Engineer: The target is a DUF3261 domain-containing protein from Xanthomonadaceae.

Target sequence: MIALAAAALLAACSTQPPRAVARGMPSLQLAPSSLGGTLALQQRLVFTHGQRSDTVDALLEADADSVRVVLHQHGQVMLRLVWDGESLRQDRAAQLPEALSAQRVLDDLQLVHWPAPAIRAALPPGWQLLEAPGARHLLNHGETVASVSWPDEHAARLDNHREGYRLDIRSAAAQP

Starting binder: NKKRKRDREFLEFFIKILKKFGALLAQSGDGNFLDSPEGWEEYRKDLRKAIKSTEKELKKWRKE

The predicted pose of the binder on its target:
Amino acid sequence: MIALAAAALLAACSTQPPRAVARGMPSLQLAPSSLGGTLALQQRLVFTHGQRSDTVDALLEADADSVRVVLHQHGQVMLRLVWDGESLRQDRAAQLPEALSAQRVLDDLQLVHWPAPAIRAALPPGWQLLEAPGARHLLNHGETVASVSWPDEHAARLDNHREGYRLDIRSAAAQP
Amino acid sequence: NKKRKRDREFLEFFIKILKKFGALLAQSGDGNFLDSPEGWEEYRKDLRKAIKSTEKELKKWRKE
Repeated sequence: MIALAAAALLAACSTQPPRAVARGMPSLQLAPSSLGGTLALQQRLVFTHGQRSDTVDALLEADADSVRVVLHQHGQVMLRLVWDGESLRQDRAAQLPEALSAQRVLDDLQLVHWPAPAIRAALPPGWQLLEAPGARHLLNHGETVASVSWPDEHAARLDNHREGYRLDIRSAAAQP
Repeated sequence: NKKRKRDREFLEFFIKILKKFGALLAQSGDGNFLDSPEGWEEYRKDLRKAIKSTEKELKKWRKE
């Protein structure tokens, strides 16, 4: 009788965080046209991971045809990327941390800047985008994976809970 | 070499983007997004350096 309790313990172990809670994020790679307008932003990005913090400056330009990003730091270009809705072309400096892939940069900027309906339309099964006052939350099977908030009109904060980093963004429109 | 040609064309594409933003910064009076005049000036200086660095890189491709 007590020996059958081992099967219950195995079931209890299967209720621990599932292996399917992935190490990465889903690929958003939203169609450029799903922005529903244009962006031309000068940005300062502060990435915080554990006790480390790295500042990199960005130029973000987007329209219906493509998303174009340049990351630069201390006068050096760290990353150039173009996403045209079909392919992601990139050129990255060797000193850029591997965690700051072109794919990650694109997906994070789209999560912050794209309309919620466009993001929802691209999410794979098991993923949801939940909006709240001044925030949006990306969920996987009910677990919050990432959150975005807007402290003021020039600032955004993305917290990636799954990978344990924060991205603070300050932006200015590049207008004449 | 195919890789060399693609890298040059990509670099030429991005130098135009960098110069566009450089020109817009020269016209813009909005220095507040970085929370300080010093941060804003640092941003401008670093962008000018990134343009110069990209031009130097493109010059190396032309020699080859």

Analyst: Every structure and binding outcome here is computed rather than measured.

Engineer: In the binder's first helix, F21 packs against target A40, L41, Q42, L59 and A174. Would F21V make it a poorer binder?

Analyst: Yes, a poorer one, by prediction. Valine is much smaller than phenylalanine, but no reliable pose emerges to show whether that is the cause. The starting design remains the reference.

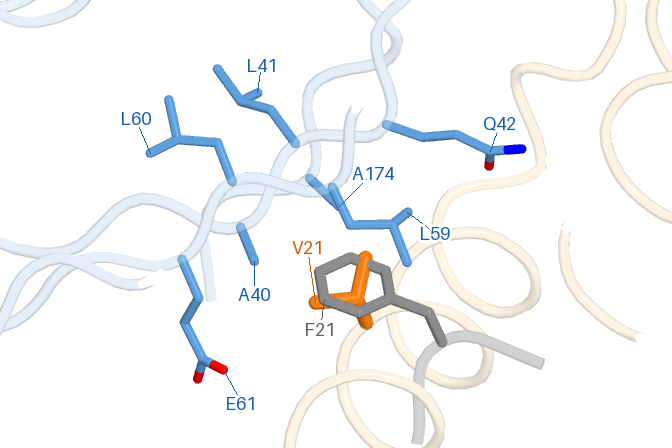
F21V near target A40, L41, Q42, L59 and A174, with the old side chain gray, the new one orange and target residues blue. These views use one predicted model apiece and draw its polar contacts as dashes; the discussion ignores those that don't recur across predictions.

Engineer: Binder L18 touches target V70, the loop residue F33 lies against target Q42, Q43 and R170 to A172, and K49 in the second helix meets target G75. How do L18F, F33T and K49L together change affinity?

Analyst: They probably lower it. The modelled placement is uncertain, and none of the three can be singled out.

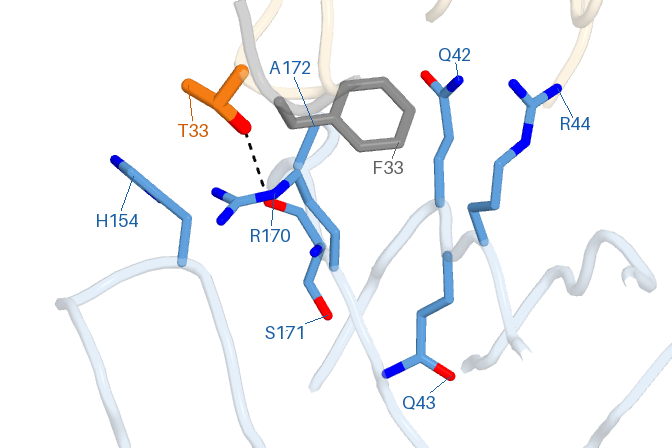
F33T with target Q42, Q43, R44 and R170 to A172.

Engineer: Should L18R, replacing that same leucine against target V70, go into affinity maturation?

Analyst: No, it is predicted to undermine binding. There is no dependable pose, though a charged side chain plausibly sits badly beside a hydrophobic valine.

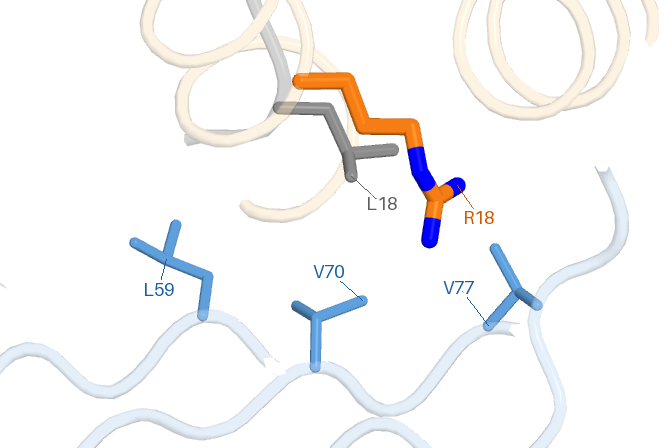
L18R with target L59, V70 and V77.

Engineer: Judge F21A, which removes the binder's ring from the patch around target L41 and L59. Does binding drop?

Analyst: No, predicted binding holds steady, and the reference stands. Alanine still touches target L59 and makes a backbone hydrogen bond to Q42. Elsewhere, binder W40 gains target A172 while F33 loses target Q43. Since alanine is smaller than valine, lost bulk alone cannot explain F21V. Valine's β-branching may suit the helix less well.

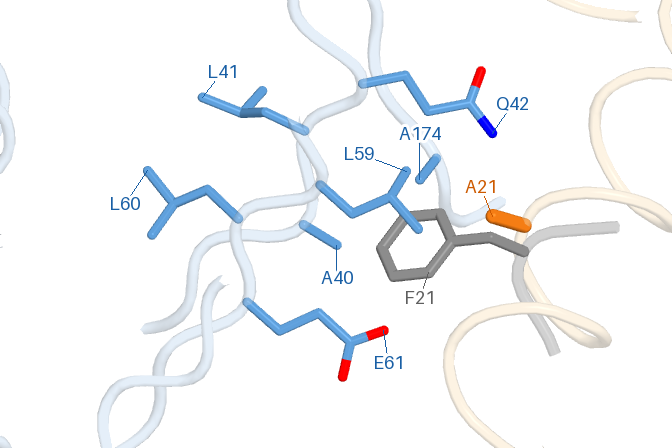
F21A with target A40, L41, Q42, L59 and A174.

Engineer: In the binder's second helix, Y43 packs on target D57 and hydrogen-bonds to the backbone of A58. How would you describe the impact of Y43W?

Analyst: Negligible, according to the prediction, so tyrosine stays. Tryptophan spreads across target Q42, D57, L59 and H72, and hydrogen-bonds to D57. The wider contact may only compensate for the lost backbone bond.

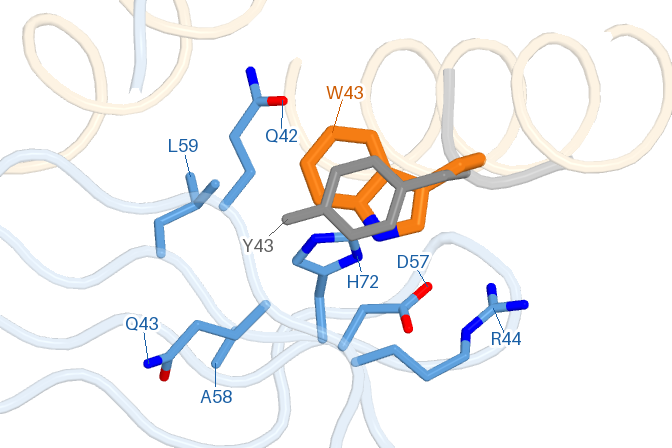
Y43W with target Q42, D57, A58, L59 and H72.

Engineer: Binder W61, near the end of the second helix, has no consistent contact with the target. Will the target be bound less tightly after W61L?

Analyst: No, it is predicted to be bound far more tightly, and this design becomes the reference. Leucine makes no lasting contact either, so the interface doesn't explain the gain. An effect on the binder's own fold is possible.

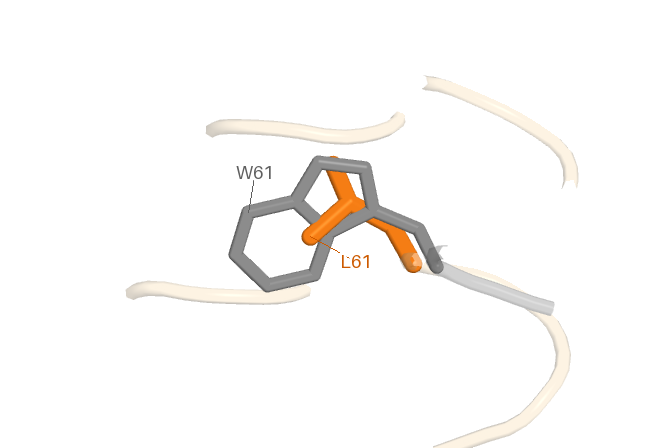
W61L, with no target residue close enough to be drawn.

Engineer: Binder L24 touches target A174, F33 covers target Q42 to R44 and R170 to A172, and E57 forms a salt bridge with target R80. Suppose L24R, F33L and E57W were present. Would this be a poorer binder?

Analyst: Yes, a far poorer one in the prediction, with no trustworthy pose. Tryptophan cannot keep the salt bridge, and arginine brings charge to a nonpolar contact, but their effects aren't separated.

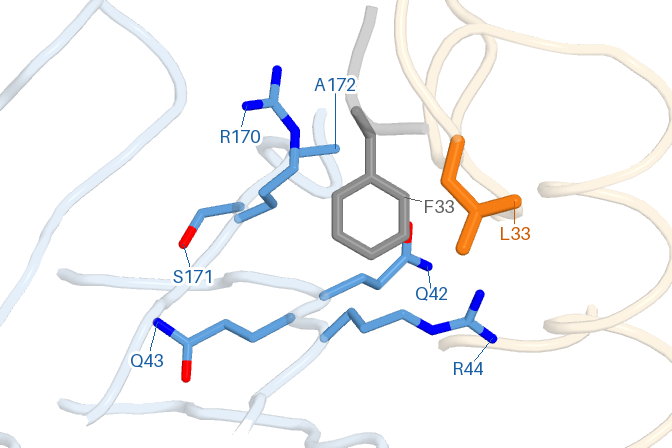
F33L laid onto the reference's pose, with target Q42 to R44 and R170 to A172.

Engineer: Binder K20 pairs with target E61, F33 spans those same two stretches, and E42 in the second helix has no regular target partner. How do K20I, F33M and E42K change affinity?

Analyst: Predicted affinity falls sharply. Isoleucine loses the salt bridge, methionine retains only target R170, and the new lysine just grazes target H74. Losing both a charge pair and much of the loop's packing could account for it.

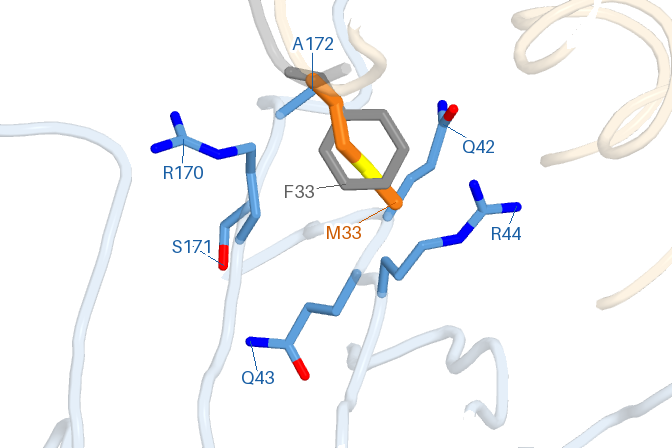
F33M with target Q42 to R44 and R170 to A172.

Engineer: Binder A50, in the second helix, makes a backbone-to-backbone hydrogen bond with target G75. Should A50M go into the maturation round?

Analyst: Yes, it boosts predicted binding and joins the reference. Methionine packs against target H72, G75, Q76 and V77, so its long, flexible side chain probably fills space that alanine leaves empty. Binder D7 also gains a salt bridge to target R89, and Y43 a hydrogen bond to target H72, while a few packing contacts elsewhere disappear.

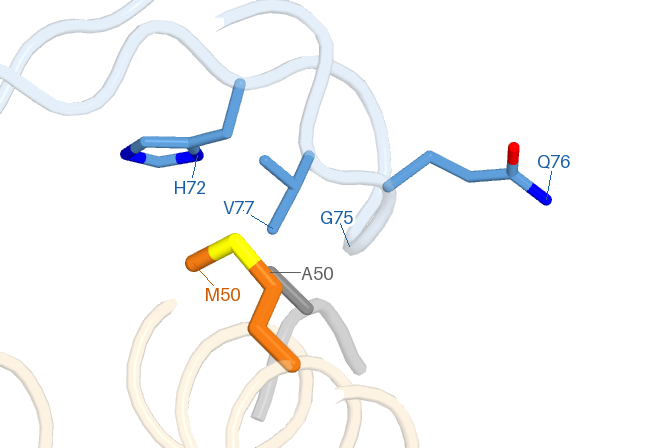
A50M with target H72, G75, Q76 and V77.

Engineer: Along the binder's first helix, F13 rests on target R68 and V82, K20 pairs with target E61, and L24 touches target A174. Judge F13I, K20R and L24I together. Does binding drop?

Analyst: No, predicted binding climbs, and all three enter the reference. Each keeps its partners, with arginine preserving the salt bridge. Binder L11 regains target R80, and I17 gains target L59 and E61. The helix may sit more snugly, though no single mutation can take the credit.

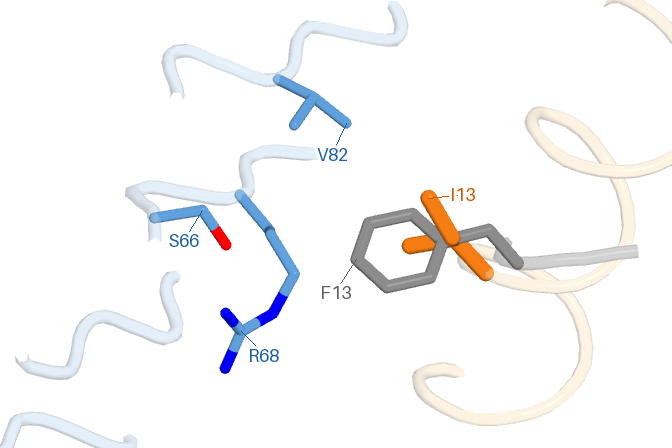
F13I with target S66, R68 and V82.

Engineer: In the binder's loop, L34 now only brushes target Q42. What is the impact of L34F on binding?

Analyst: Most likely negligible in the model, so leucine stays. The ring packs against target Q42 and R44, but covering these polar side chains apparently adds little.

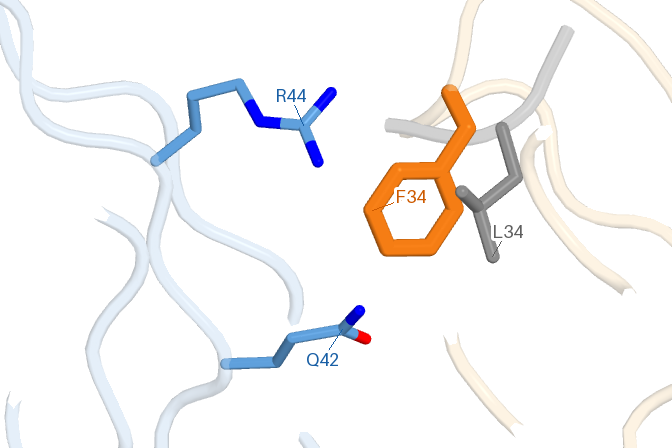
L34F with target Q42 and R44.

Engineer: Binder F33 currently packs on target Q42, Q43, R44 and R170. Will the target be bound less tightly after F33L alone?

Analyst: No, it is predicted to be held about equally tightly, and the reference is unchanged. Leucine keeps those partners and adds target S171 and A172, so an aromatic ring seems unnecessary here. That casts suspicion on L24R and E57W in the earlier combination, although the reference has changed since.

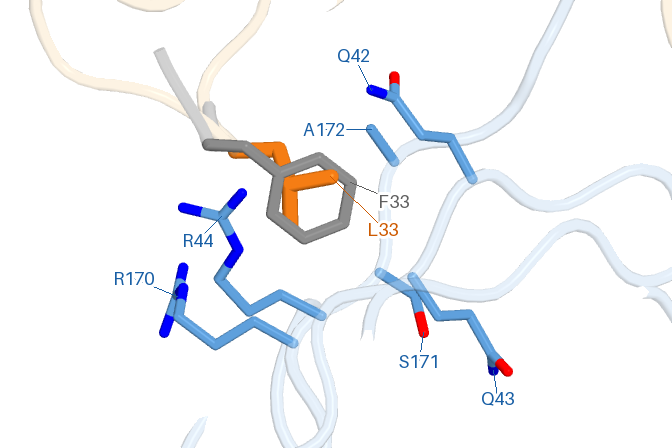
F33L with target Q42 to R44 and R170 to A172.

Engineer: In the binder's first helix, F14 packs on target V70, R80, L81 and V82, while F21 covers target A40 to Q42, L59, E61 and A174. Would F14Y and F21L, together with F33L in the loop, make a poorer binder?

Analyst: Yes, predicted binding is far weaker. Tyrosine keeps the packing and hydrogen-bonds to the backbone of target V69 and L81, while L21 retains only target L59. Binder L11, I13 and I17 each lose a contact. F33L is tolerated alone, as is an earlier trimming of F21, so the added hydroxyl may be shifting the helix. That isn't isolated, however.

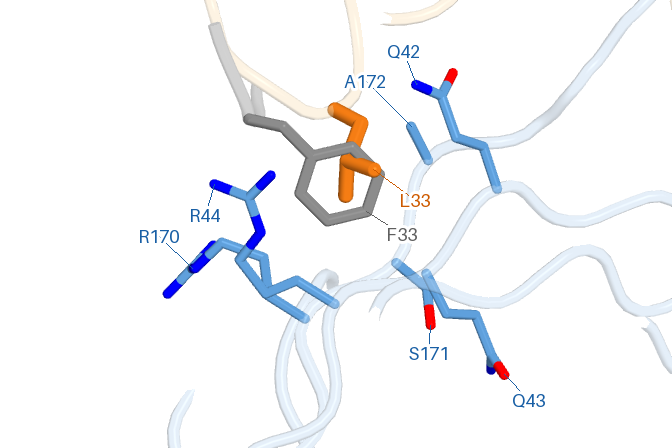
F33L with target Q42 to R44 and R170 to A172.

Engineer: Binder L18 lightly touches target L59 and V70, and the loop's N32 packs on target A172. How do L18F and N32Q, with F33L at the neighboring loop contact, change affinity?

Analyst: They probably leave it unchanged in the model, and none is kept. F18 packs on target L59, V70 and V77, Q32 switches to target H154, and L33 keeps most of the loop's packing. Binder R6 loses its backbone hydrogen bond to target R89, and F10 loses target D91, so gains and losses may cancel.

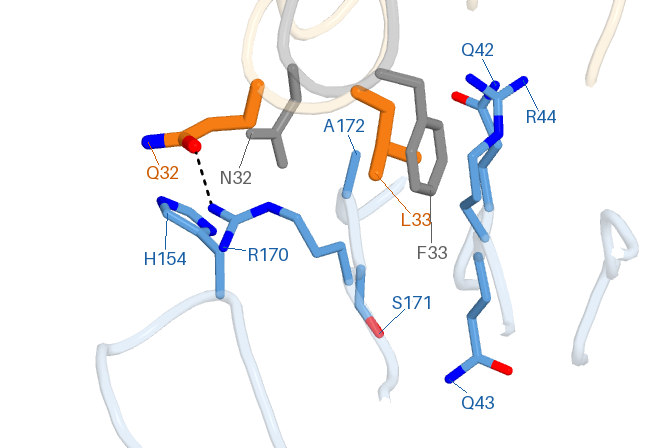
F33L and N32Q with target Q42 to R44, H154 and R170 to A172.

Engineer: Binder F14 sits on target V70 and R80 to V82, Y43 hydrogen-bonds to target H72, and E57 pairs with target R80 while lying near D91. Should F14T, Y43F and E57R go into maturation?

Analyst: No, they are predicted to undermine binding severely. Threonine hydrogen-bonds to target R80 but gives up the hydrophobic patch. F43 still packs on target Q42 and H72, without the hydrogen bond. R57 pairs with target D91 but faces the like charge of R80. Any of these changes could contribute.

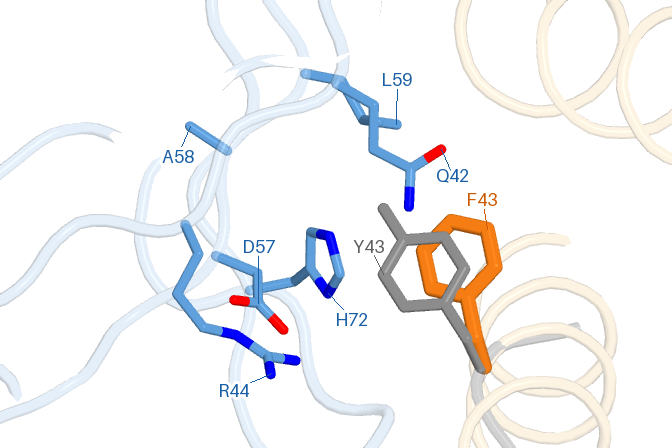
Y43F with target Q42, D57, L59 and H72.

Engineer: Binder I24 touches only target A174. Judge I24H: does binding drop?

Analyst: No, computed binding holds steady, and isoleucine stays. Histidine packs on target A174 and Q175 and hydrogen-bonds to the backbone of Q175. This edge of the site may be exposed enough that a new bond merely replaces one to water.

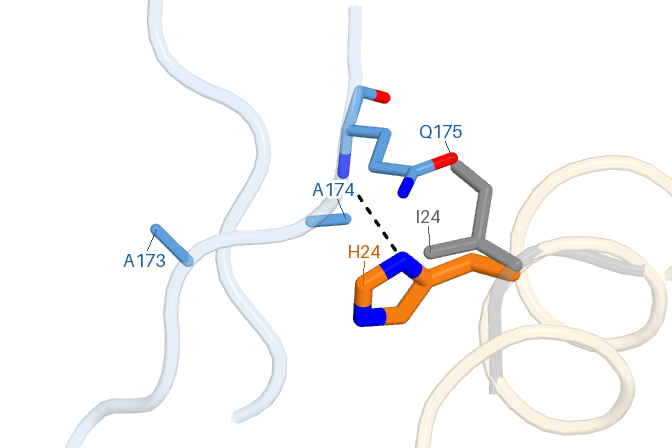
I24H with target A173, A174 and Q175.

Engineer: Binder F10 packs on target R80, V82 and R89 to D91, L11 on target R80, and I24 on target A174. How would you describe the impact of F10L, L11I and I24Y?

Analyst: Negative, by prediction. L10 keeps only target V82 and Q90, I11 scarcely reaches target R80, and Y24 adds target Q175. Binder R6 and T54 lose their hydrogen bonds to target R89 and R80. Thinner packing around R80 is a plausible cause, though the mutations aren't separated.

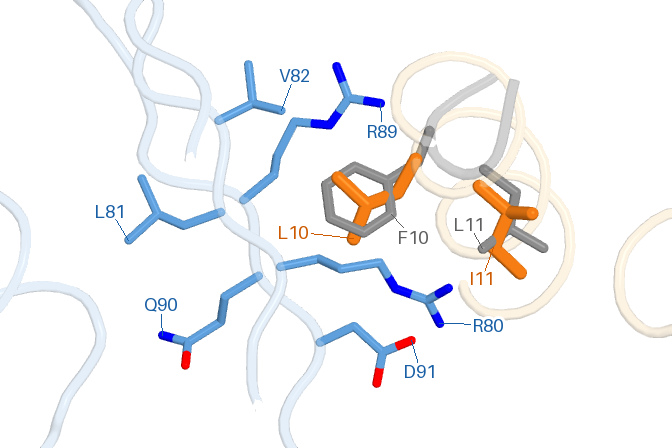
F10L and L11I with target R80 to V82 and R89 to D91.

Engineer: Which design is best overall?

Analyst: The one carrying W61L, A50M, F13I, K20R and L24I. It has a confidently modelled interface and is predicted to bind far better than the start.

Final binder: NKKRKRDREFLEIFIKILKRFGAILAQSGDGNFLDSPEGWEEYRKDLRKMIKSTEKELKKLRKE

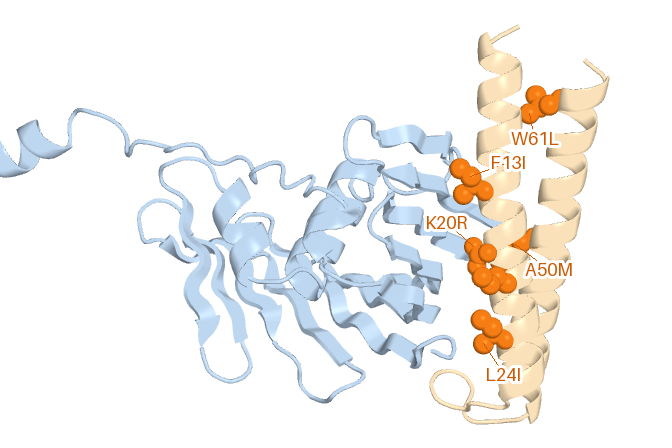
The final complex, with the target pale blue, the binder pale orange and the side chains that differ from the start as orange spheres.

Engineer: What does this target want from a binder?

Analyst: The predictions favor a hydrophobic first helix laid across the target's strands, with phenylalanines at binder 10 and 14 around target V70, R80 and V82, supported by aliphatic residues at 11, 13 and 17. Binder F21 covers the patch around target L59, although alanine is tolerated. The loop accepts phenylalanine or leucine at 33. The second helix does best with methionine at 50 against target H72 to V77, a hydrogen-bonding aromatic at 43, and leucine at 61, away from the interface.

They also favor keeping the charge pairs, binder R20 with target E61 and binder E57 with target R80, though those positions only change in combinations. Avoid arginine at binder 18 and valine at 21, and be wary of polar groups at 14 or a smaller residue at 10. Extra contacts at 24, 34 or 43 bring no predicted gain by themselves.